# Designing a minibinder against a Streptomyces ArsR/SmtB transcription factor

The target is an ArsR/SmtB family transcription factor from an unclassified Streptomyces, and the sequence shown may be just one domain of it.

Target sequence: MNALLGRTRAAALGLLTQQLTTTDIARELDISKSSASEHAKALRDARLIVTQCECKAVWHSCTPLGLDLLTGSS

The site combines helical residues, including G14, T17, P64, L67, D68, L70 and T71, with loop residues such as Q18, Q19 and T63 and strand residues such as C62. The binder is a helical protein of 88 residues.

Starting design: SELERLEEEYEELVEEYRELYREAKRRGASKSLVLLVRLVLKGVKKQLRITRRAMRRGASREKIDTIREYTRAFKRALRKLRRQVAAA

Modelled complex:
């Protein structure tokens, strides 16, 4: 998985098995908000996460496809 | 109702993922595998809360279908993670 997404983006996907904001991602990975936003955009473009606007916040969470990728082939 | 059935499925998944997390630690699975199981467990717990909120507030058919899709995904992930933990 890291080889396909890179280390940081793969870590972001794993965190997003729960629902987090861009700020939460940045804090958890110790990266800038802009970097977290770029990772989230890439994951969303690949359909591995969805992004929702609720209660004046933007939430990201893993899709079924993203969860399948996280757990890989076995 | 469908939401009540889904709530029951999520409650079972939480317990199954809790047991898998304990088993991963007992078997000495890699730190990355133990972390992944823990993160997925957190995700299942979140979906249980979302399902319960939908039961109290009502939900569109689209929302219910989405909750259902996540249930199926977590069941698939459970099978895969069980195999990985068993191989530890």
């Amino acid at each position: 998985m890291n080889a396909l997404l890179g280390r940081t983006r793969a870590a972001a996907l794993g965190l997003l098995t729960q629902q987090l904001t861009t700020t939460d991602i940045a804090r958890e990975l110790d990266i800038s908000k802009s970097s977290a936003s770029e990772h989230a955009k890439a994951l969303r473009d690949a359909r591995l996460i969805v992004t929702q606007c609720e209660c004046k916040a933007v939430w990201h969470s893993c899709t079924p496809l993203g969860l399948d990728l996280l757990t890989g082939s076995s | 109702s469908e939401l009540e059935r889904l709530e029951e499925e999520y409650e079972e998944l939480v317990e199954e993922y809790r047991e898998l997390y304990r088993e991963a630690k007992r078997r000495g699975a890699s730190k990355s595998l133990v972390l992944l199981v823990r993160l997925v467990l957190k995700g299942v717990k979140k979906q249980l809360r979302i399902t319960r909120r939908a039961m109290r507030r009502g939900a569109s058919r689209e929302k219910i279908d989405t909750i259902r899709e996540y249930t199926r995904a977590f069941k698939r992930a459970l099978r895969k993670l069980r195999r990985q933990v068993a191989a530890a």

At the start, the binder's second helix touches the target's G14, T17, Q19, L67 and L70, while its third helix runs from target C62 to T71. All structures and binding effects here are computed predictions, not measurements, and may be mistaken.

Each round makes one or more replacements in the working design, the best so far, and is compared with it. Replacements always refer to binder residues.

## 1. What does F74E do in the third helix?

F74E ranks about the same as the starting design, which stays the working design. The binder's phenylalanine rests against target L67, and glutamate keeps that contact, plausibly through the nonpolar stem of its side chain. The aromatic ring therefore seems dispensable, though exchanging it brings no gain.

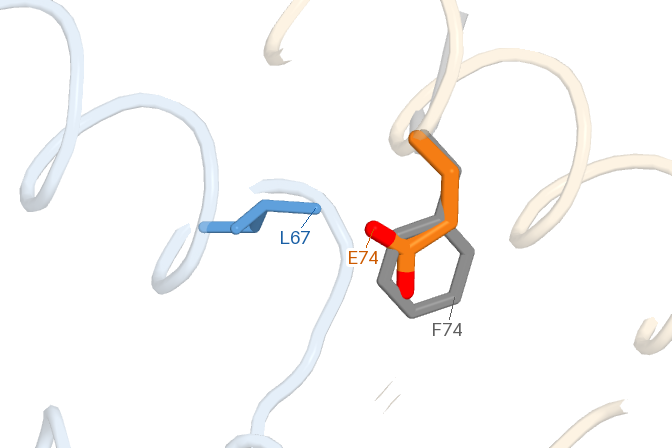
F74E beside target L67, with the old side chain in gray, the new one in orange and the target's residues in blue. In every panel, a dashed line is a polar contact in that particular model; the description keeps to bonds found in a majority of the models.

## 2. How do K46R and A73V fare together?

K46R/A73V underperforms badly in silico and is dropped. Beforehand, K46 in the second helix touches target Q19, and A73 in the third sits against target P64. Afterward, the binder cannot be placed reliably. Valine's branches may crowd the proline, or arginine's broad tip may fit poorly near Q19, but the pair does not reveal which replacement is responsible.

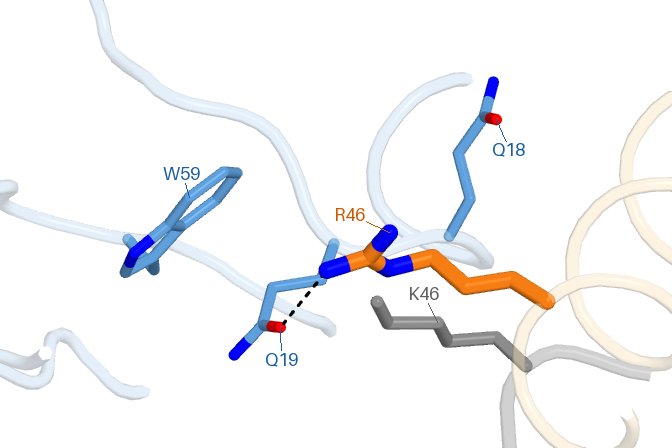
K46R with target Q18, Q19 and W59.

## 3. What happens when A77 becomes serine?

With A77S, predicted affinity rises, and the variant becomes the working design. Alanine at this third-helix position touches target L67. Serine keeps that contact, also meets target T71 and forms a hydrogen bond with it. The likely advantage is that a hydroxyl supplies a polar partner for the threonine while adding very little bulk.

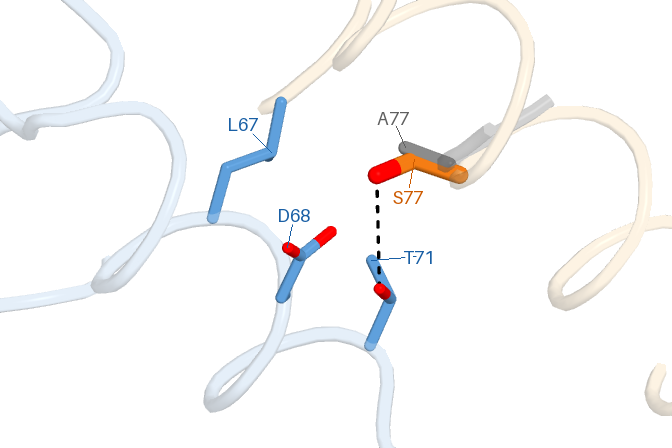
A77S with target L67, D68 and T71.

## 4. What is the effect of arginine at position 74?

F74R ranks far worse, so phenylalanine stays. Its contact with target L67 gives way to a complex with no dependable arrangement. Since glutamate is tolerated here, neither losing the ring nor carrying a charge is explanation enough. Arginine's length, or its positive charge on an already basic helix, may be the difficulty.

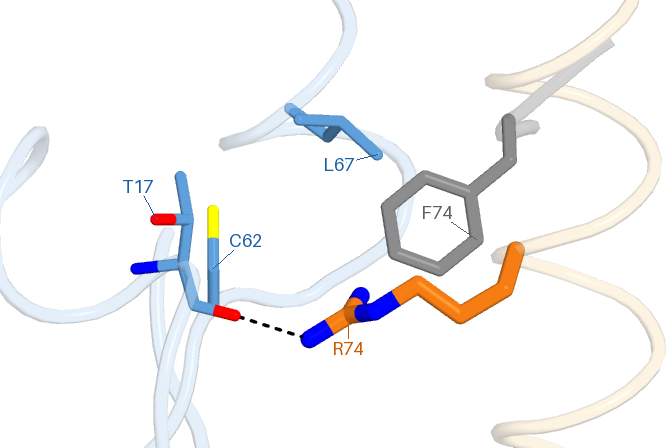
F74R with target T17, C62 and L67.

## 5. How does the second helix respond to V40K?

V40K is predicted to weaken binding sharply and is set aside. Valine lies against target L67, a pairing of nonpolar side chains, whereas the lysine variant has no convincing position on the target. A reasonable inference is that the charged amino group must give up water in a hydrophobic patch that offers it no partner.

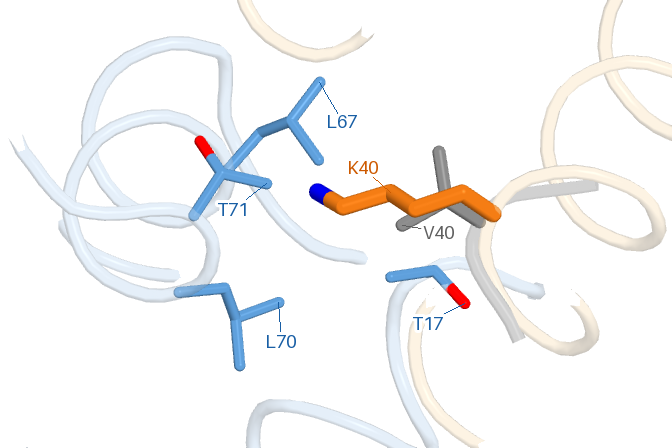
V40K, laid onto the earlier design's pose, with target T17, L67, L70 and T71.

## 6. What comes of exchanging K80 for arginine?

K80R outperforms the working design in silico and takes its place. Lysine in the third helix forms a salt bridge with target D68 and touches target T71 and G72. Arginine keeps the bridge and the T71 contact, lies against D68 and adds a hydrogen bond to T71, while the G72 contact drops away. Its flat guanidinium group can engage neighboring acceptors together, which may suit this spot.

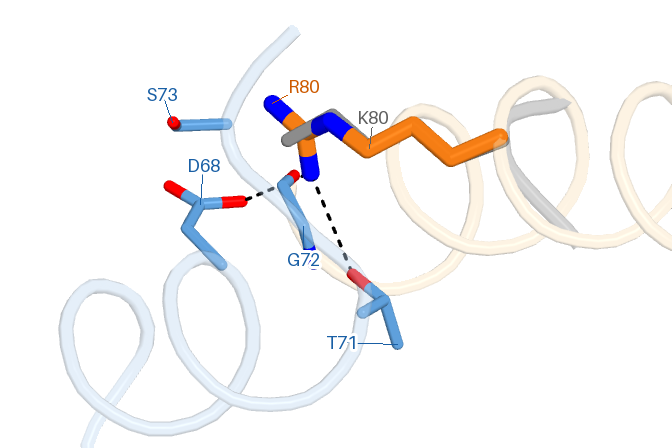
K80R with target D68, T71, G72 and S73.

## 7. What does valine do in place of Y70?

Predicted affinity falls steeply with Y70V, and the tyrosine is retained. From the third helix, Y70 hydrogen-bonds to the backbone of target C62 and lies across C62, T63 and P64. Valine makes no consistent contact with the target, and the hydrogen bond from binder R80 to target T71 also disappears. Valine is probably too short to span the gap, and its side chain cannot hydrogen-bond.

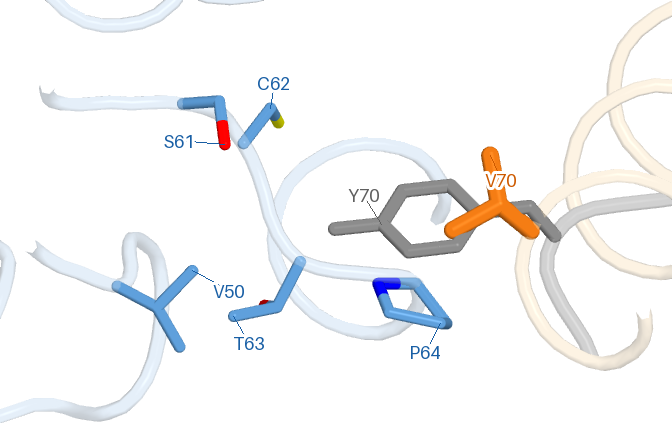
Y70V with target V50, S61, C62, T63 and P64.

## 8. How does R5E affect the design?

R5E leaves the ranking essentially unchanged and is not carried forward. Position 5 is in the binder's first helix, where neither arginine nor glutamate keeps contact with the target, so the charge reversal appears to matter little. The hydrogen bond between binder R80 and target T71 is absent here too, which cautions against giving that bond much weight on its own.

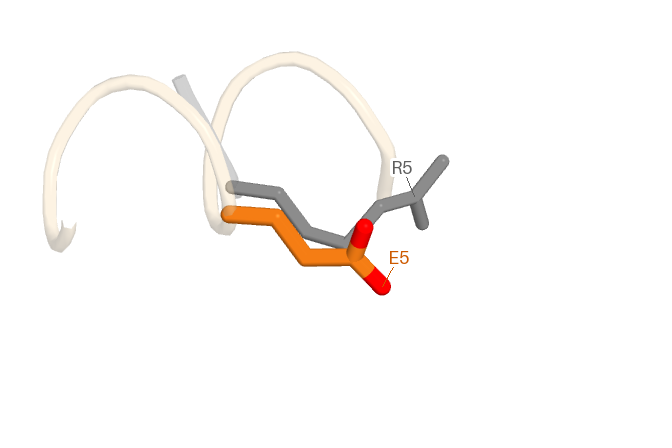
R5E, with no target residue close enough to be drawn.

## 9. What follows from pairing Y70A with R76Y?

Y70A/R76Y is predicted to bind much worse, leaving the working design as it is. In the third helix, Y70 holds the target's C62 to P64 stretch and R76 forms a salt bridge with target D68. The variant's placement is too uncertain for new contacts to be read. Alanine lacks the tyrosine's reach, and the incoming tyrosine lacks the arginine's charge. Round 7 suggests that losing Y70 could be sufficient, so the cost of R76Y remains unknown.

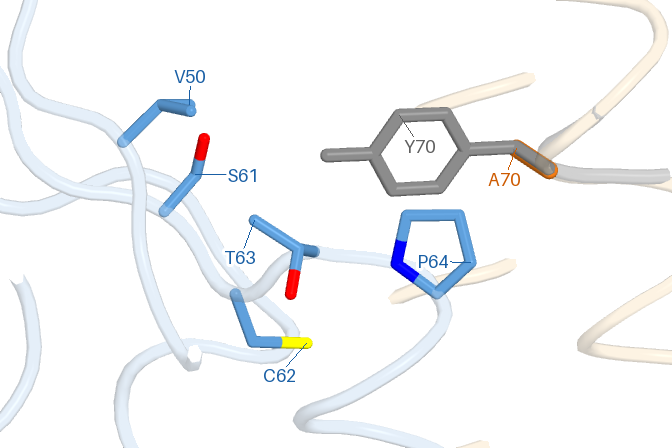
Y70A, laid onto the earlier design's pose, with target V50, S61, C62, T63 and P64.

## 10. How do V40M and I50K act together?

V40M/I50K ranks better, and both second-helix replacements enter the working design. Methionine keeps valine's contact with target L67 and extends to target T71. At position 50, isoleucine has no lasting contact, while lysine just grazes target Q19. Elsewhere, binder Y70 gains a contact with L67 and binder S77 loses its own.

Methionine is long like the lysine of round 5 but uncharged, so it may fill the hydrophobic patch without the cost of burying a charge. Because the replacements arrive together, neither can be given the credit alone.

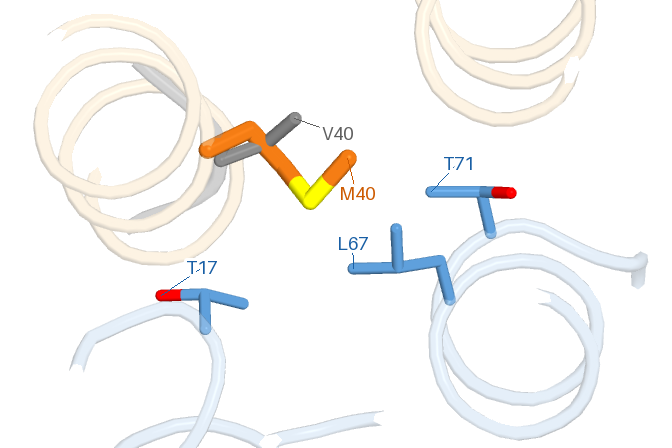
V40M with target T17, L67 and T71.

## 11. What results from Y70S with Q84M?

Y70S/Q84M underperforms by a wide margin in silico and is discarded. Serine keeps none of the tyrosine's contacts with target C62, T63, P64 and L67. Farther along the third helix, methionine trades glutamine's hydrogen bond to the target T71 backbone for a contact with target S74. Binder M40 also moves from target T71 to T17. The two effects cannot be separated, but a hydroxyl on a short side chain appears unable to reach tyrosine's partners.

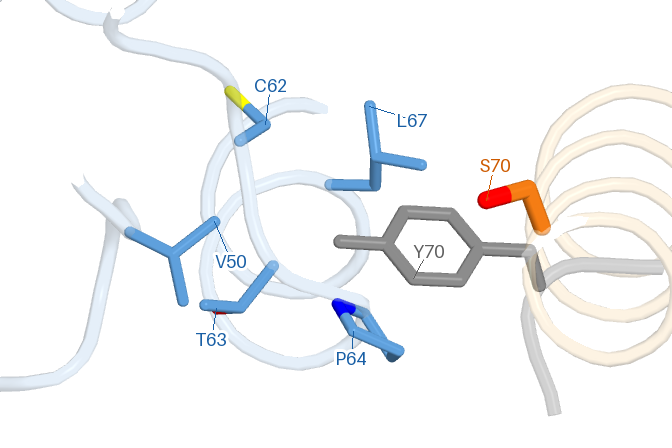
Y70S with target V50, C62, T63, P64 and L67.

## 12. What happens when G43 becomes aspartate?

G43D causes a large drop in predicted affinity, so glycine remains. This second-helix residue only brushes target T17, yet with aspartate the complex has no reliable pose. Glycine may be leaving the room that lets the helix approach closely, and aspartate would put both bulk and charge into that space. A faint contact need not mean that a position is free to vary.

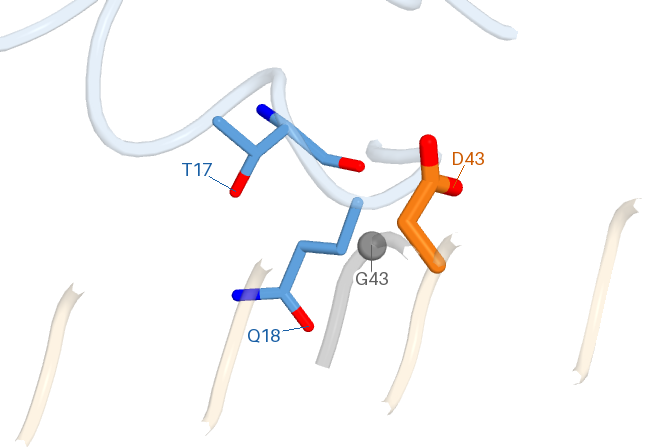
G43D with target T17 and Q18.

## 13. How does tyrosine fare at position 39?

L39Y is predicted to bind worse and is not kept. Leucine in the second helix lies against target G14, with a backbone hydrogen bond to target T17. Tyrosine preserves both and adds contacts with target L15 and T17. Meanwhile binder M40 gains a contact with T17, and binder Y70 loses touch with target L67. The contacts do not clearly explain the decline, although the larger ring may disturb the fit nearby.

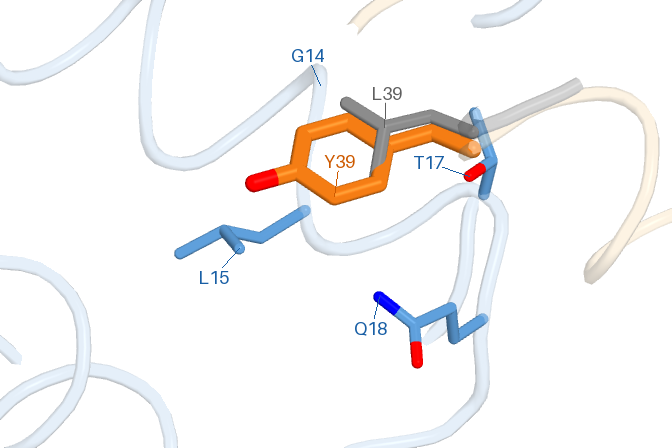
L39Y with target G14, L15, T17 and Q18.

## 14. What does reversing the charge with R80D do?

R80D ranks far below the working design, which keeps its arginine. The salt bridge to target D68 and the interactions with target T71 give way to a hydrogen bond with the backbone of target S73. The binder shifts, and its K46 loses contact with target Q19. Lysine and arginine both complement D68, whereas aspartate is shorter and probably repelled by it.

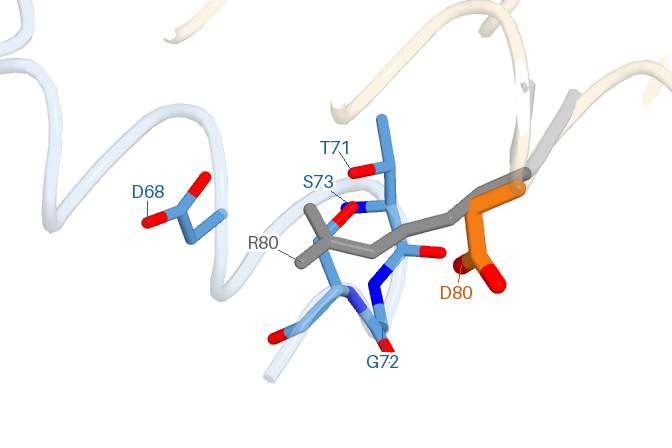
R80D with target D68, T71, G72 and S73.

## 15. What is the effect of S77E?

S77E is predicted to weaken binding greatly, and serine stays. Serine nestles against target T71 and hydrogen-bonds to it, but the glutamate variant cannot be positioned with any certainty. Alanine and serine both fit here, suggesting a tight space. Glutamate may overfill it while bringing a negative charge close to target D68.

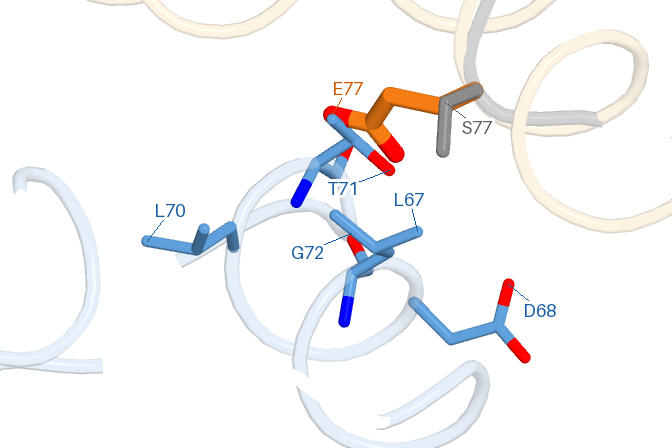
S77E, laid onto the earlier design's pose, with target L67, D68, L70, T71 and G72.

## 16. How do L81D and Q84V fare as a pair?

With L81D/Q84V, predicted affinity plunges, and neither replacement is adopted. Near the end of the third helix, L81 rests against target T71 and Q84 hydrogen-bonds to that residue's backbone. No trustworthy arrangement emerges for the variant. Aspartate puts a charge where a nonpolar surface sits, and valine cannot make glutamine's hydrogen bond, so either or both could be at fault.

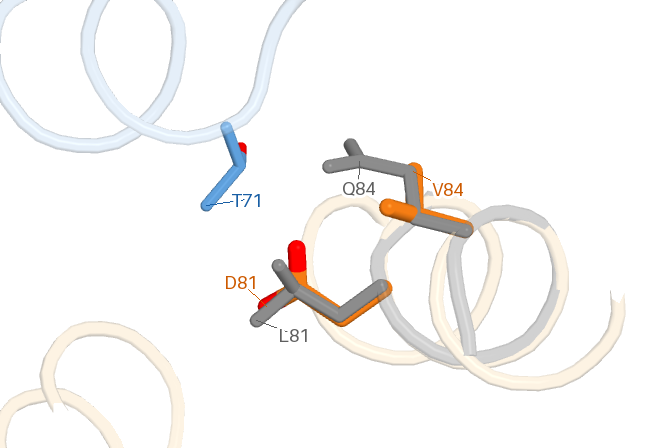
L81D/Q84V, laid onto the earlier design's pose, with target T71.

## 17. What happens when K46 becomes methionine?

K46M is predicted to strengthen binding and joins the working design. Lysine in the second helix touches target Q19, while methionine lies against both Q18 and Q19. These glutamines are polar but offer no negative charge to pair with, so a flexible, neutral side chain may settle along them more easily. The arginine of round 2 is consistent with that reading, though A73V clouds the comparison.

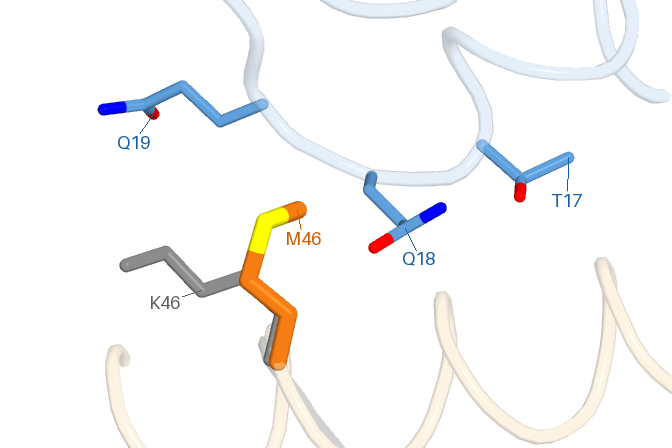
K46M with target T17, Q18 and Q19.

## The resulting design

The best design overall carries V40M/K46M/I50K/A77S/K80R. It ranks far better than the start, and its interface is predicted with confidence. In this model, binder K50 also hydrogen-bonds to target Q19, and binder K42 rests against target Q18.

Final design: SELERLEEEYEELVEEYRELYREAKRRGASKSLVLLVRLMLKGVKMQLRKTRRAMRRGASREKIDTIREYTRAFKRSLRRLRRQVAAA

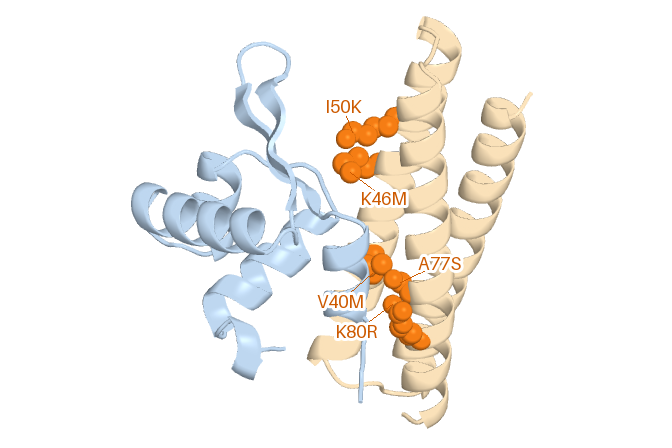
The whole final complex, with the target in pale blue, the binder in pale orange and the side chains that differ from the start as orange spheres.

## What does this target want from a binder?

Along the binder's third helix, the predictions favor tyrosine at 70, reaching the target's C62 backbone and covering T63 and P64. They favor a small hydrogen-bonding serine at 77 beside target T71 and a positive side chain at 80 for target D68, with arginine ahead of lysine. Binder A73, R76, L81 and Q84 also carry contacts and seem worth keeping, although each is changed only as part of a pair. Position 74 accepts phenylalanine or glutamate against target L67.

Along the second helix, the predictions favor leucine over tyrosine at 39, glycine over aspartate at 43, and methionine at 46 against target Q18 and Q19. Position 40 appears to need a nonpolar side chain against target L67, with methionine favored when accompanied by K50. Binder L36 covers target L70 but is untested.

The predictions argue against short side chains at 70, lysine at 40, arginine at 74 and acidic residues at 43, 77 or 80. They favor side chains whose size and charge match the local surface, since extra contacts alone do not ensure a better ranking.